Mutating a minibinder against the arabinose operon regulatory protein

The target was the arabinose operon regulatory protein of Klebsiella pneumoniae.

Target sequence: MPTTHGLTPSATILTPHIAQEVKIETLAAMVFISPSRLAHLFKNELGQTVYAWRETQRINRARWLIQSTSLPLNKIALSVGYSDPVYFTRLFRKHNGIPPGEYRKRYAEMKG

Starting binder sequence: SAAAVMRDLMQMLSASSSGNPWFASMRSDGSLVFTNAQGEQVVYSGDFMRSFRRQLLALAAADDGDDADDADAADADDDADDDDDDQ

Predicted complex (target, then binder):
Amino acid sequence: MPTTHGLTPSATILTPHIAQEVKIETLAAMVFISPSRLAHLFKNELGQTVYAWRETQRINRARWLIQSTSLPLNKIALSVGYSDPVYFTRLFRKHNGIPPGEYRKRYAEMKG
Amino acid sequence: SAAAVMRDLMQMLSASSSGNPWFASMRSDGSLVFTNAQGEQVVYSGDFMRSFRRQLLALAAADDGDDADDADAADADDDADDDDDDQ
Repeated sequence: MPTTHGLTPSATILTPHIAQEVKIETLAAMVFISPSRLAHLFKNELGQTVYAWRETQRINRARWLIQSTSLPLNKIALSVGYSDPVYFTRLFRKHNGIPPGEYRKRYAEMKG
Repeated sequence: SAAAVMRDLMQMLSASSSGNPWFASMRSDGSLVFTNAQGEQVVYSGDFMRSFRRQLLALAAADDGDDADDADAADADDDADDDDDDQ
């Protein structure tokens, strides 16, 4: 059932009796501060930005998909939120030390 | 502490990314309830969340001695999380 324009999600206020998926906007509404201020507090208290945290989570998910499926690498990149496979390859190497194709090859050899 | 709670909240955000979403709702008594697909729950009272908010604002603010209601802080309200800019 498609949603119409009557409900605007940009308001970021947690509504009683309606369960909402946990997102940064939902958390910010719980404590009545802006999402950007909450992101700043995460960096100050946890030592990493919200960007860095989400990037790490996406790369970890990509690594799992490489290990557990035979999906093409560009489809894996799309599924974790990256439309540019060159950018995905660079981020993957940043986090894992090697490109995703090399990672898949080495994982297959270790299982061997 | 505020850091421990923030770490728990980040874990819930991470779980949503790996297919185990957490959902937040508010009880009629003002308690905040987090629930996952397995029915596990984490509950915070409204008083606890108010104290947590005060601690967060104190950590971020310069300690001007104001009420720390910096919701009108000048420039950061439009910084949504957009590390997904090439979707």

Binding was never measured, and every structure and effect described here came from prediction.

The first step was S16M, in the binder's first helix, and it was computed to be highly favorable. The starting design had no reliable binding pose, whereas the mutant settled with M16 against target K23, V50 and R54 and its backbone hydrogen-bonded to target R58. Methionine's long, flexible side chain probably supplied a nonpolar anchor that serine could not. This design became the reference, the best so far and the basis for further mutations.

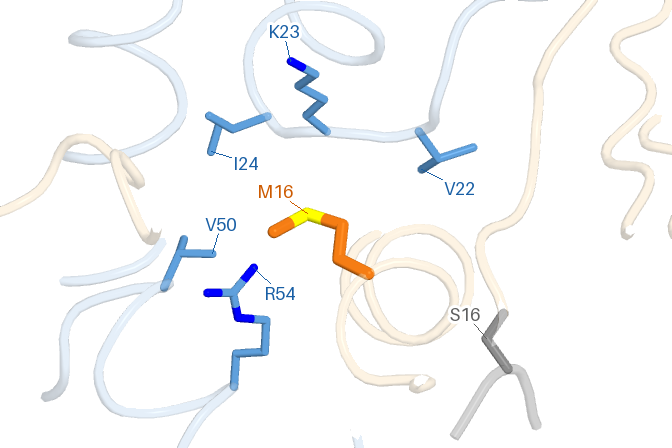
S16M near target K23, V50 and R54, with the old binder laid onto the new pose, the old side chain gray, the new one orange and target residues blue. Here and below, any dashes link polar atoms that lie close in one sampled model; a bond that most other predictions lack is treated as absent in the text.

Next came S17G+L57Y+D69E, which was expected to be a much weaker binder. In the reference, binder S17 had rested on target R54 and binder L57 on target I33, while binder D69 only grazed the target. The variant lost any dependable pose. Glycine can destabilize a helix and tyrosine may have crowded I33, but the mutations were not tested separately. All were dropped.

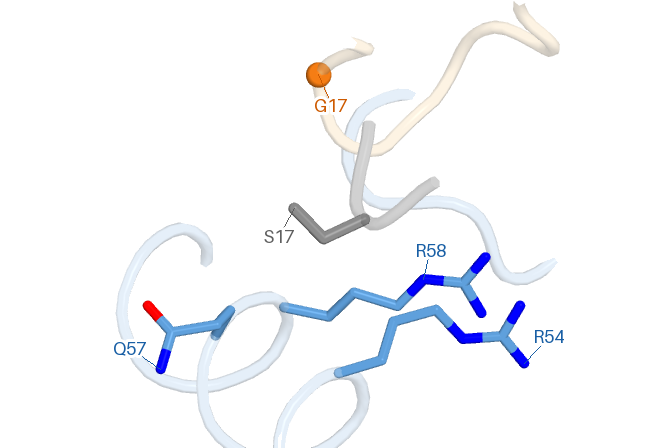
S17G beside target R54, Q57 and R58, with the variant laid onto the earlier pose.

M10Q, in the first helix, was computed to be favorable and entered the reference. Glutamine lay against the same target residues as methionine had, F42, L46 and W53, and binder L9 gained contact with target F42. The contacts did not fully explain the gain, though glutamine may suit the rim of a hydrophobic patch, packing with its stem while its amide stays in water.

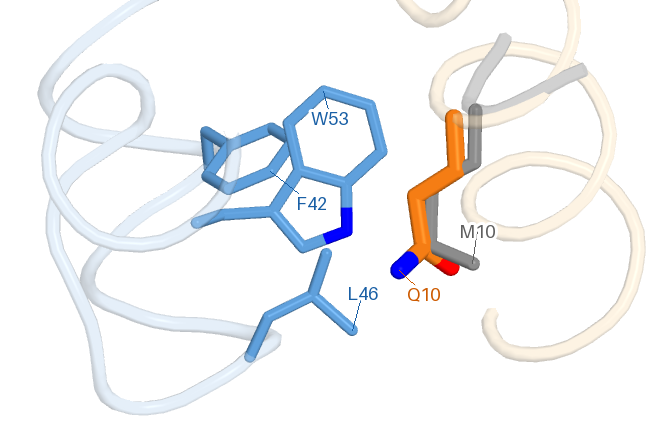
M10Q against target F42, L46 and W53.

G19P, in the loop after that helix, gave what was expected to be a weaker binder. Binder G19 had formed a backbone hydrogen bond with target S79. Proline, which has no amide hydrogen to donate, merely leaned on that residue. The lost bond may have been a cost in this pose, despite a new contact between binder M16 and target V22. The reference stood.

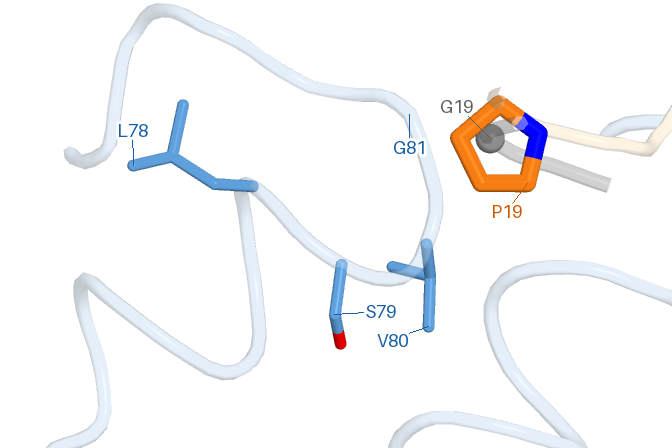
G19P beside target L78, S79, V80 and G81.

The following step combined A15P+G19P+A60L and was computed to be favorable. Binder P15 kept alanine's contact with target V22, and P19 lay on target S79 and V80. In the second helix, binder A60 had touched target R37 and made a backbone hydrogen bond to it; L60 lacked that bond but spread across target I33, R37 and L41. The pose shifted, bringing binder M6 onto target L41 and binder L56 onto target L38, while binder R53 moved its hydrogen bond from the backbone of target M30 to that of V31.

Since G19P alone had been unfavorable, its companions presumably offset its cost or changed its setting. Leucine's wider hydrophobic reach was a plausible contributor, though it was not isolated. All three mutations were carried forward.

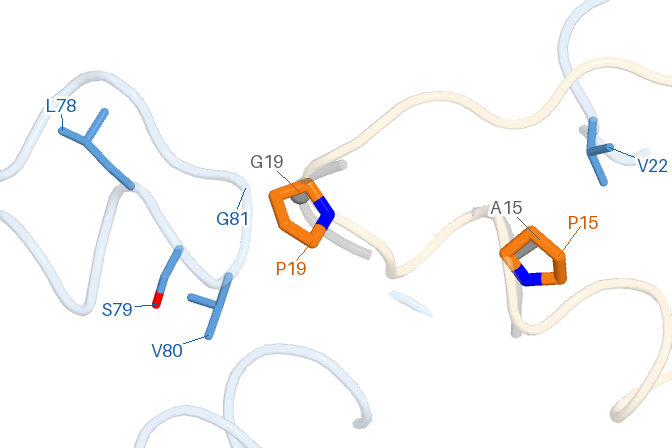
G19P and A15P with target V22, L78, S79, V80 and G81.

With S17F, the design was expected to be a much weaker binder. Binder S17 had by now come to rest on target Q57, and phenylalanine extended over target W53, Q57 and R58 as the pose moved. The ring touched more of the target but was probably too bulky to leave the helix well seated. It was not kept.

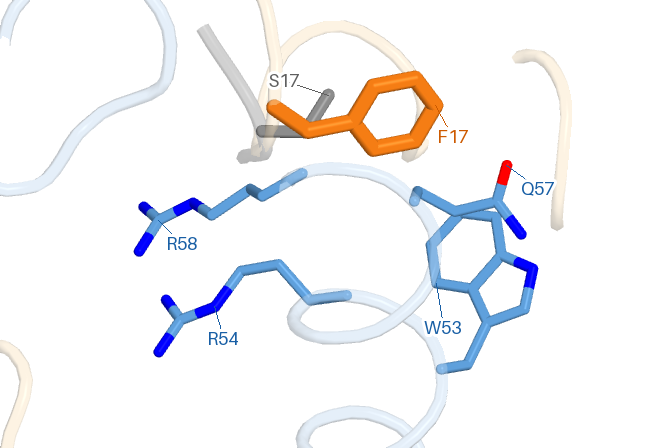
S17F among target W53, R54, Q57 and R58.

The conservative mutation L13I was computed to be unfavorable. Binder L13 had nestled among target I24, L27, F42 and W53. Isoleucine no longer reached I24, and the pose shifted, with new polar contacts elsewhere failing to compensate. Isoleucine branches closer to the backbone, which likely made it a poorer match for this pocket, so leucine stayed.

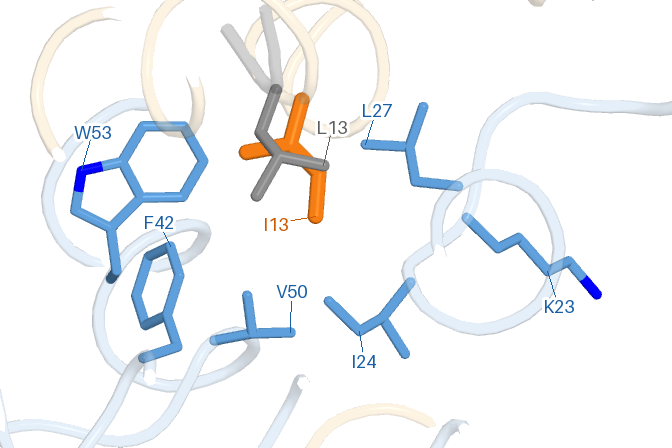
L13I surrounded by target K23, I24, L27, F42, V50 and W53.

The same exchange one turn away, L9I, was computed to be about neutral. Binder L9 had touched target L27 and F42, and isoleucine retained only F42. The pose adjusted, losing some packing while binder Q10 gained a hydrogen bond to target W53. Position 9 seemed less particular about shape than position 13. The reference was unchanged.

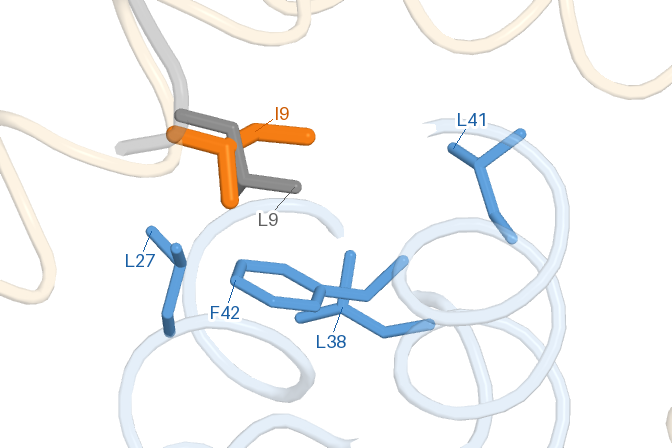
L9I near target L27, L38, L41 and F42.

S17T+F23Y+D72A was expected to be a stronger binder and became the reference. Where binder S17 had touched target Q57, threonine also met target W53 and R54, and its backbone hydrogen-bonded to target R58 in a shifted pose. Y23, on the binder's first strand, covered target A19, Q20 and E21 just as phenylalanine had, and binder position 72 had no lasting contact before or after. Threonine may have added packing without the crowding suspected for phenylalanine at position 17, but the credit belonged to the set.

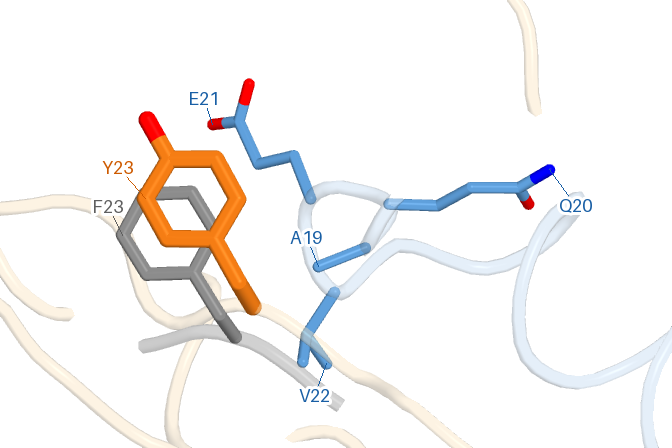
F23Y alongside target A19, Q20, E21 and V22.

For E40D+L60I+D63E, the computed effect was close to neutral. Binder position 40 stayed off the interface, and I60 kept leucine's contacts with target I33, R37 and L41. Binder D63 had only brushed target N44, whereas the longer E63 hydrogen-bonded to target H40 and N44 and touched L41. It also approached target E45, and repulsion between these acids may have canceled the benefit. The set was not adopted.

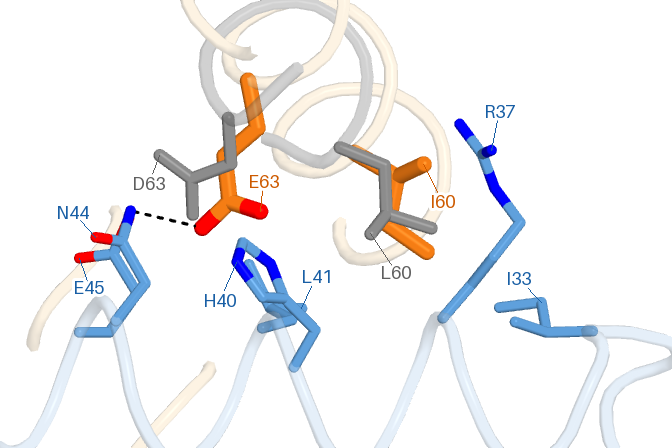
L60I and D63E with target I33, R37, H40, L41, N44 and E45.

M16V was computed to be strongly unfavorable and was discarded. Binder M16 had spanned target K23, V50, Y51 and R54, with a backbone hydrogen bond to R58. Valine touched only target E21 in a displaced pose, and binder T17 lost its own bond to target R58. Together with the serine of the starting design, this suggested that the site needed length as well as hydrophobicity.

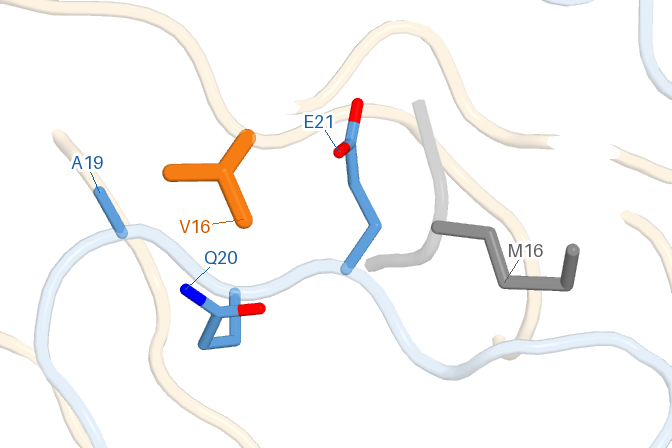
M16V near target A19, Q20 and E21, with the old binder laid onto the new pose.

The variant S14L+R53E+D70Q was expected to bind about as well as the reference, and did not replace it. Binder L14 settled on target W53, which serine had hardly reached. Binder E53 still touched target V31 but lacked arginine's hydrogen bond to that residue's backbone and its contact with target F32. Binder Q70 gave up aspartate's contact with target H40. Gains and losses may have balanced as the pose moved.

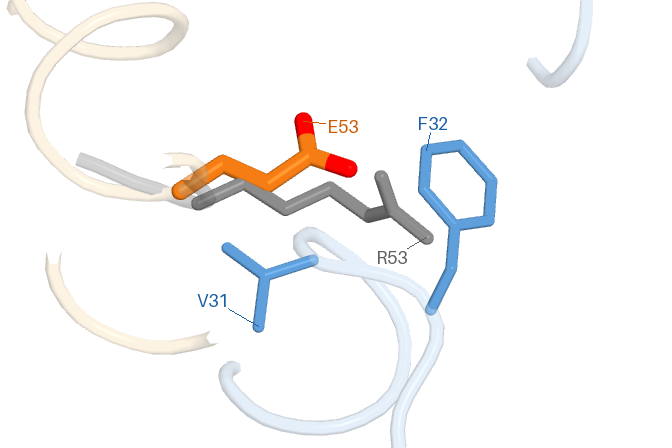
R53E beside target V31 and F32.

D83S, in the binder's third helix, made little computed difference. Aspartate had only skimmed target Y87, and serine had no persistent partner, as expected of a peripheral position. New contacts from binder residues 26 to 28 to target I13 and L14 brought no net gain, and D83 was retained.

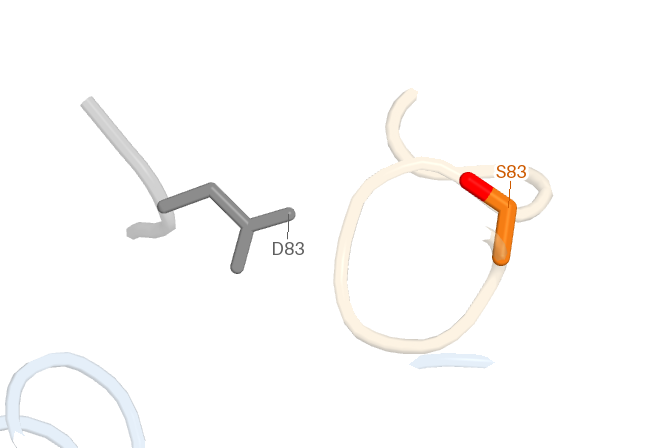
D83S, with the old binder laid onto the new pose and no target residue close enough to draw.

L60V+D67H+Q87D was computed to be roughly neutral. Binder V60 still met target I33, R37 and L41, suggesting that this patch accepted several branched aliphatic side chains. Binder H67 just reached target H40, where aspartate had made no stable contact, and D87 lost glutamine's contact with target R90. None was carried forward.

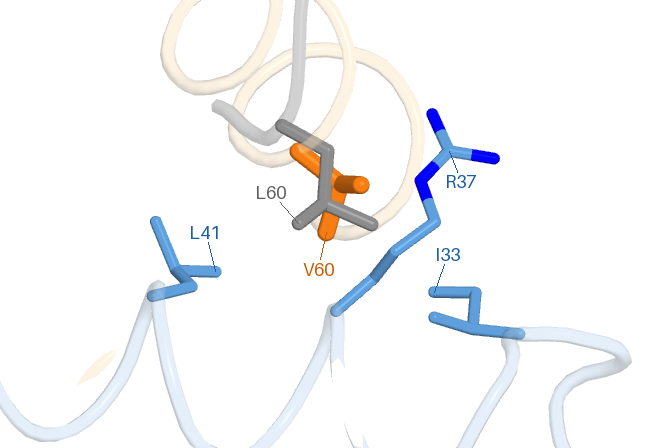
L60V against target I33, R37 and L41.

R53V+D78Y+D82L was expected to be a far weaker binder, and no trustworthy pose emerged. Binder R53 had engaged target V31 and F32, while binder D78 and D82 had only grazed target T49 and Y87. Losing arginine was not an obvious explanation by itself, since the set containing R53E had been tolerated. Putting hydrophobic residues on the acidic third helix may also have mattered. The reference was kept.

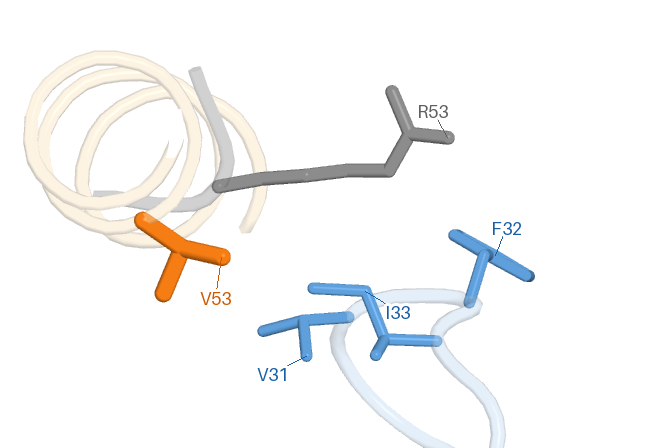
R53V near target V31, F32 and I33, with the variant laid onto the earlier pose.

The combination A2K+R53F+D86V was computed to be unfavorable. Binder K2 formed a salt bridge with target E45, which alanine had scarcely touched. Binder F53 lay on target L7, V31 and F32 without arginine's hydrogen bond, and binder V86 lost aspartate's contact with target Y87. In the shifted pose, binder L56 and L57 left target I33 and binder M16 left target R54. These losses probably outweighed the salt bridge, and the set was dropped.

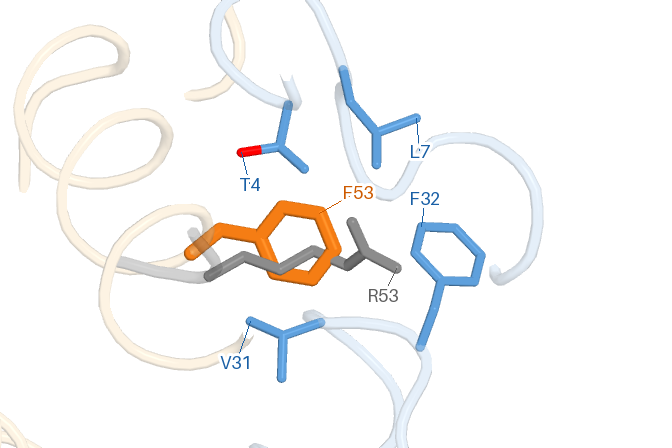
R53F with target T4, L7, V31 and F32.

On its own, Q87D was computed to be essentially neutral. The binder's terminal glutamine had rested on target R90, and aspartate made no lasting contact despite the opposite charges. That contact appeared dispensable, and the reference stayed as it was.

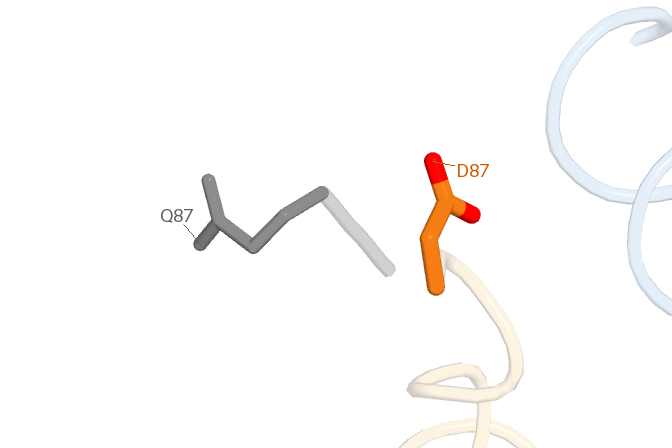
Q87D, with the old binder laid onto the new pose and no target residue near enough to draw.

F48L, in the second helix, yielded a design expected to be a much weaker binder. Neither side chain touched the target consistently, so direct contacts did not explain this. Yet the pose moved, and binder L9, L13 and P21 lost target L27, I24 and E21, respectively. Phenylalanine may have supported the binder's own fold, and it was retained.

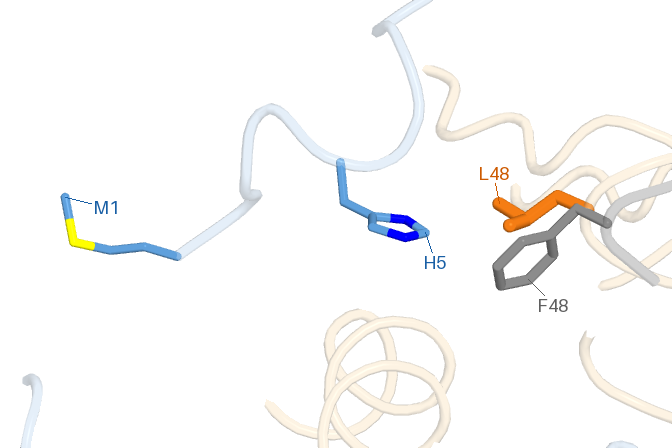
F48L with target M1 and H5.

Q11F+P19A+A73M was computed to be unfavorable and was not kept. Binder position 11 remained away from the target, A19 touched target R61 where proline had touched S79, and M73 reached target H40 where alanine had grazed A39. The first helix shifted, with binder M6, L9 and L13 losing target L41, L27 and W53, respectively. That disturbance likely mattered, though it could not be traced to one mutation.

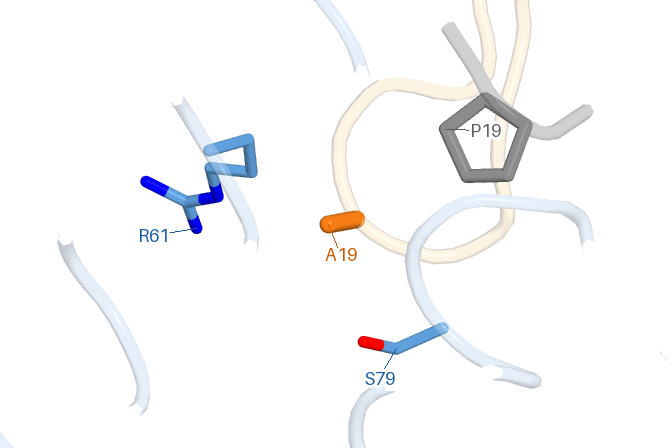
P19A near target R61 and S79, with the old binder laid onto the new pose.

The best design overall carried M10Q+A15P+S16M+S17T+G19P+F23Y+A60L+D72A. It had a confidently modelled interface and was expected to be a much stronger binder than the starting design.

Final binder sequence: SAAAVMRDLQQMLSPMTSPNPWYASMRSDGSLVFTNAQGEQVVYSGDFMRSFRRQLLALLAADDGDDADDAAAADADDDADDDDDDQ

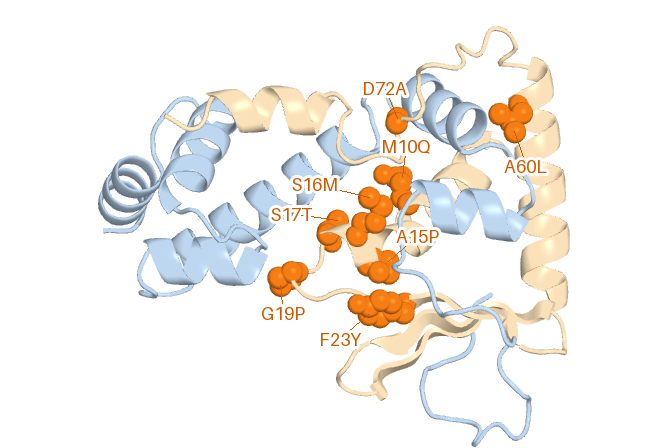
The whole final complex, with the target pale blue, the binder pale orange and side chains that differ from the start as orange spheres.

The predictions favored a binder whose first helix covered the target's hydrophobic surface around I24, L27, F42, L46, V50 and W53, with binder M6 and L9 also packing there. The clearest preferences were glutamine over methionine at binder position 10, leucine at 13, and a long, flexible methionine at 16. Position 17 appeared to suit a small residue such as threonine, with the nearby backbone bonding to target R58. Proline at 19 was favored only in combination with other mutations.

In the final model, binder W22, Y23 and A24 lay along target A19 to V22, while F52, L56, L57, L59 and L60 of the second helix covered target V31, I33, L38 and L41. Leucine, isoleucine and valine all seemed acceptable at binder position 60, and the acidic tail offered little predicted gain. The predictions argued against shortening binder M16, moving the branch point at 13, placing a large ring at 17, or shrinking F48, which mattered even without a steady contact with the target.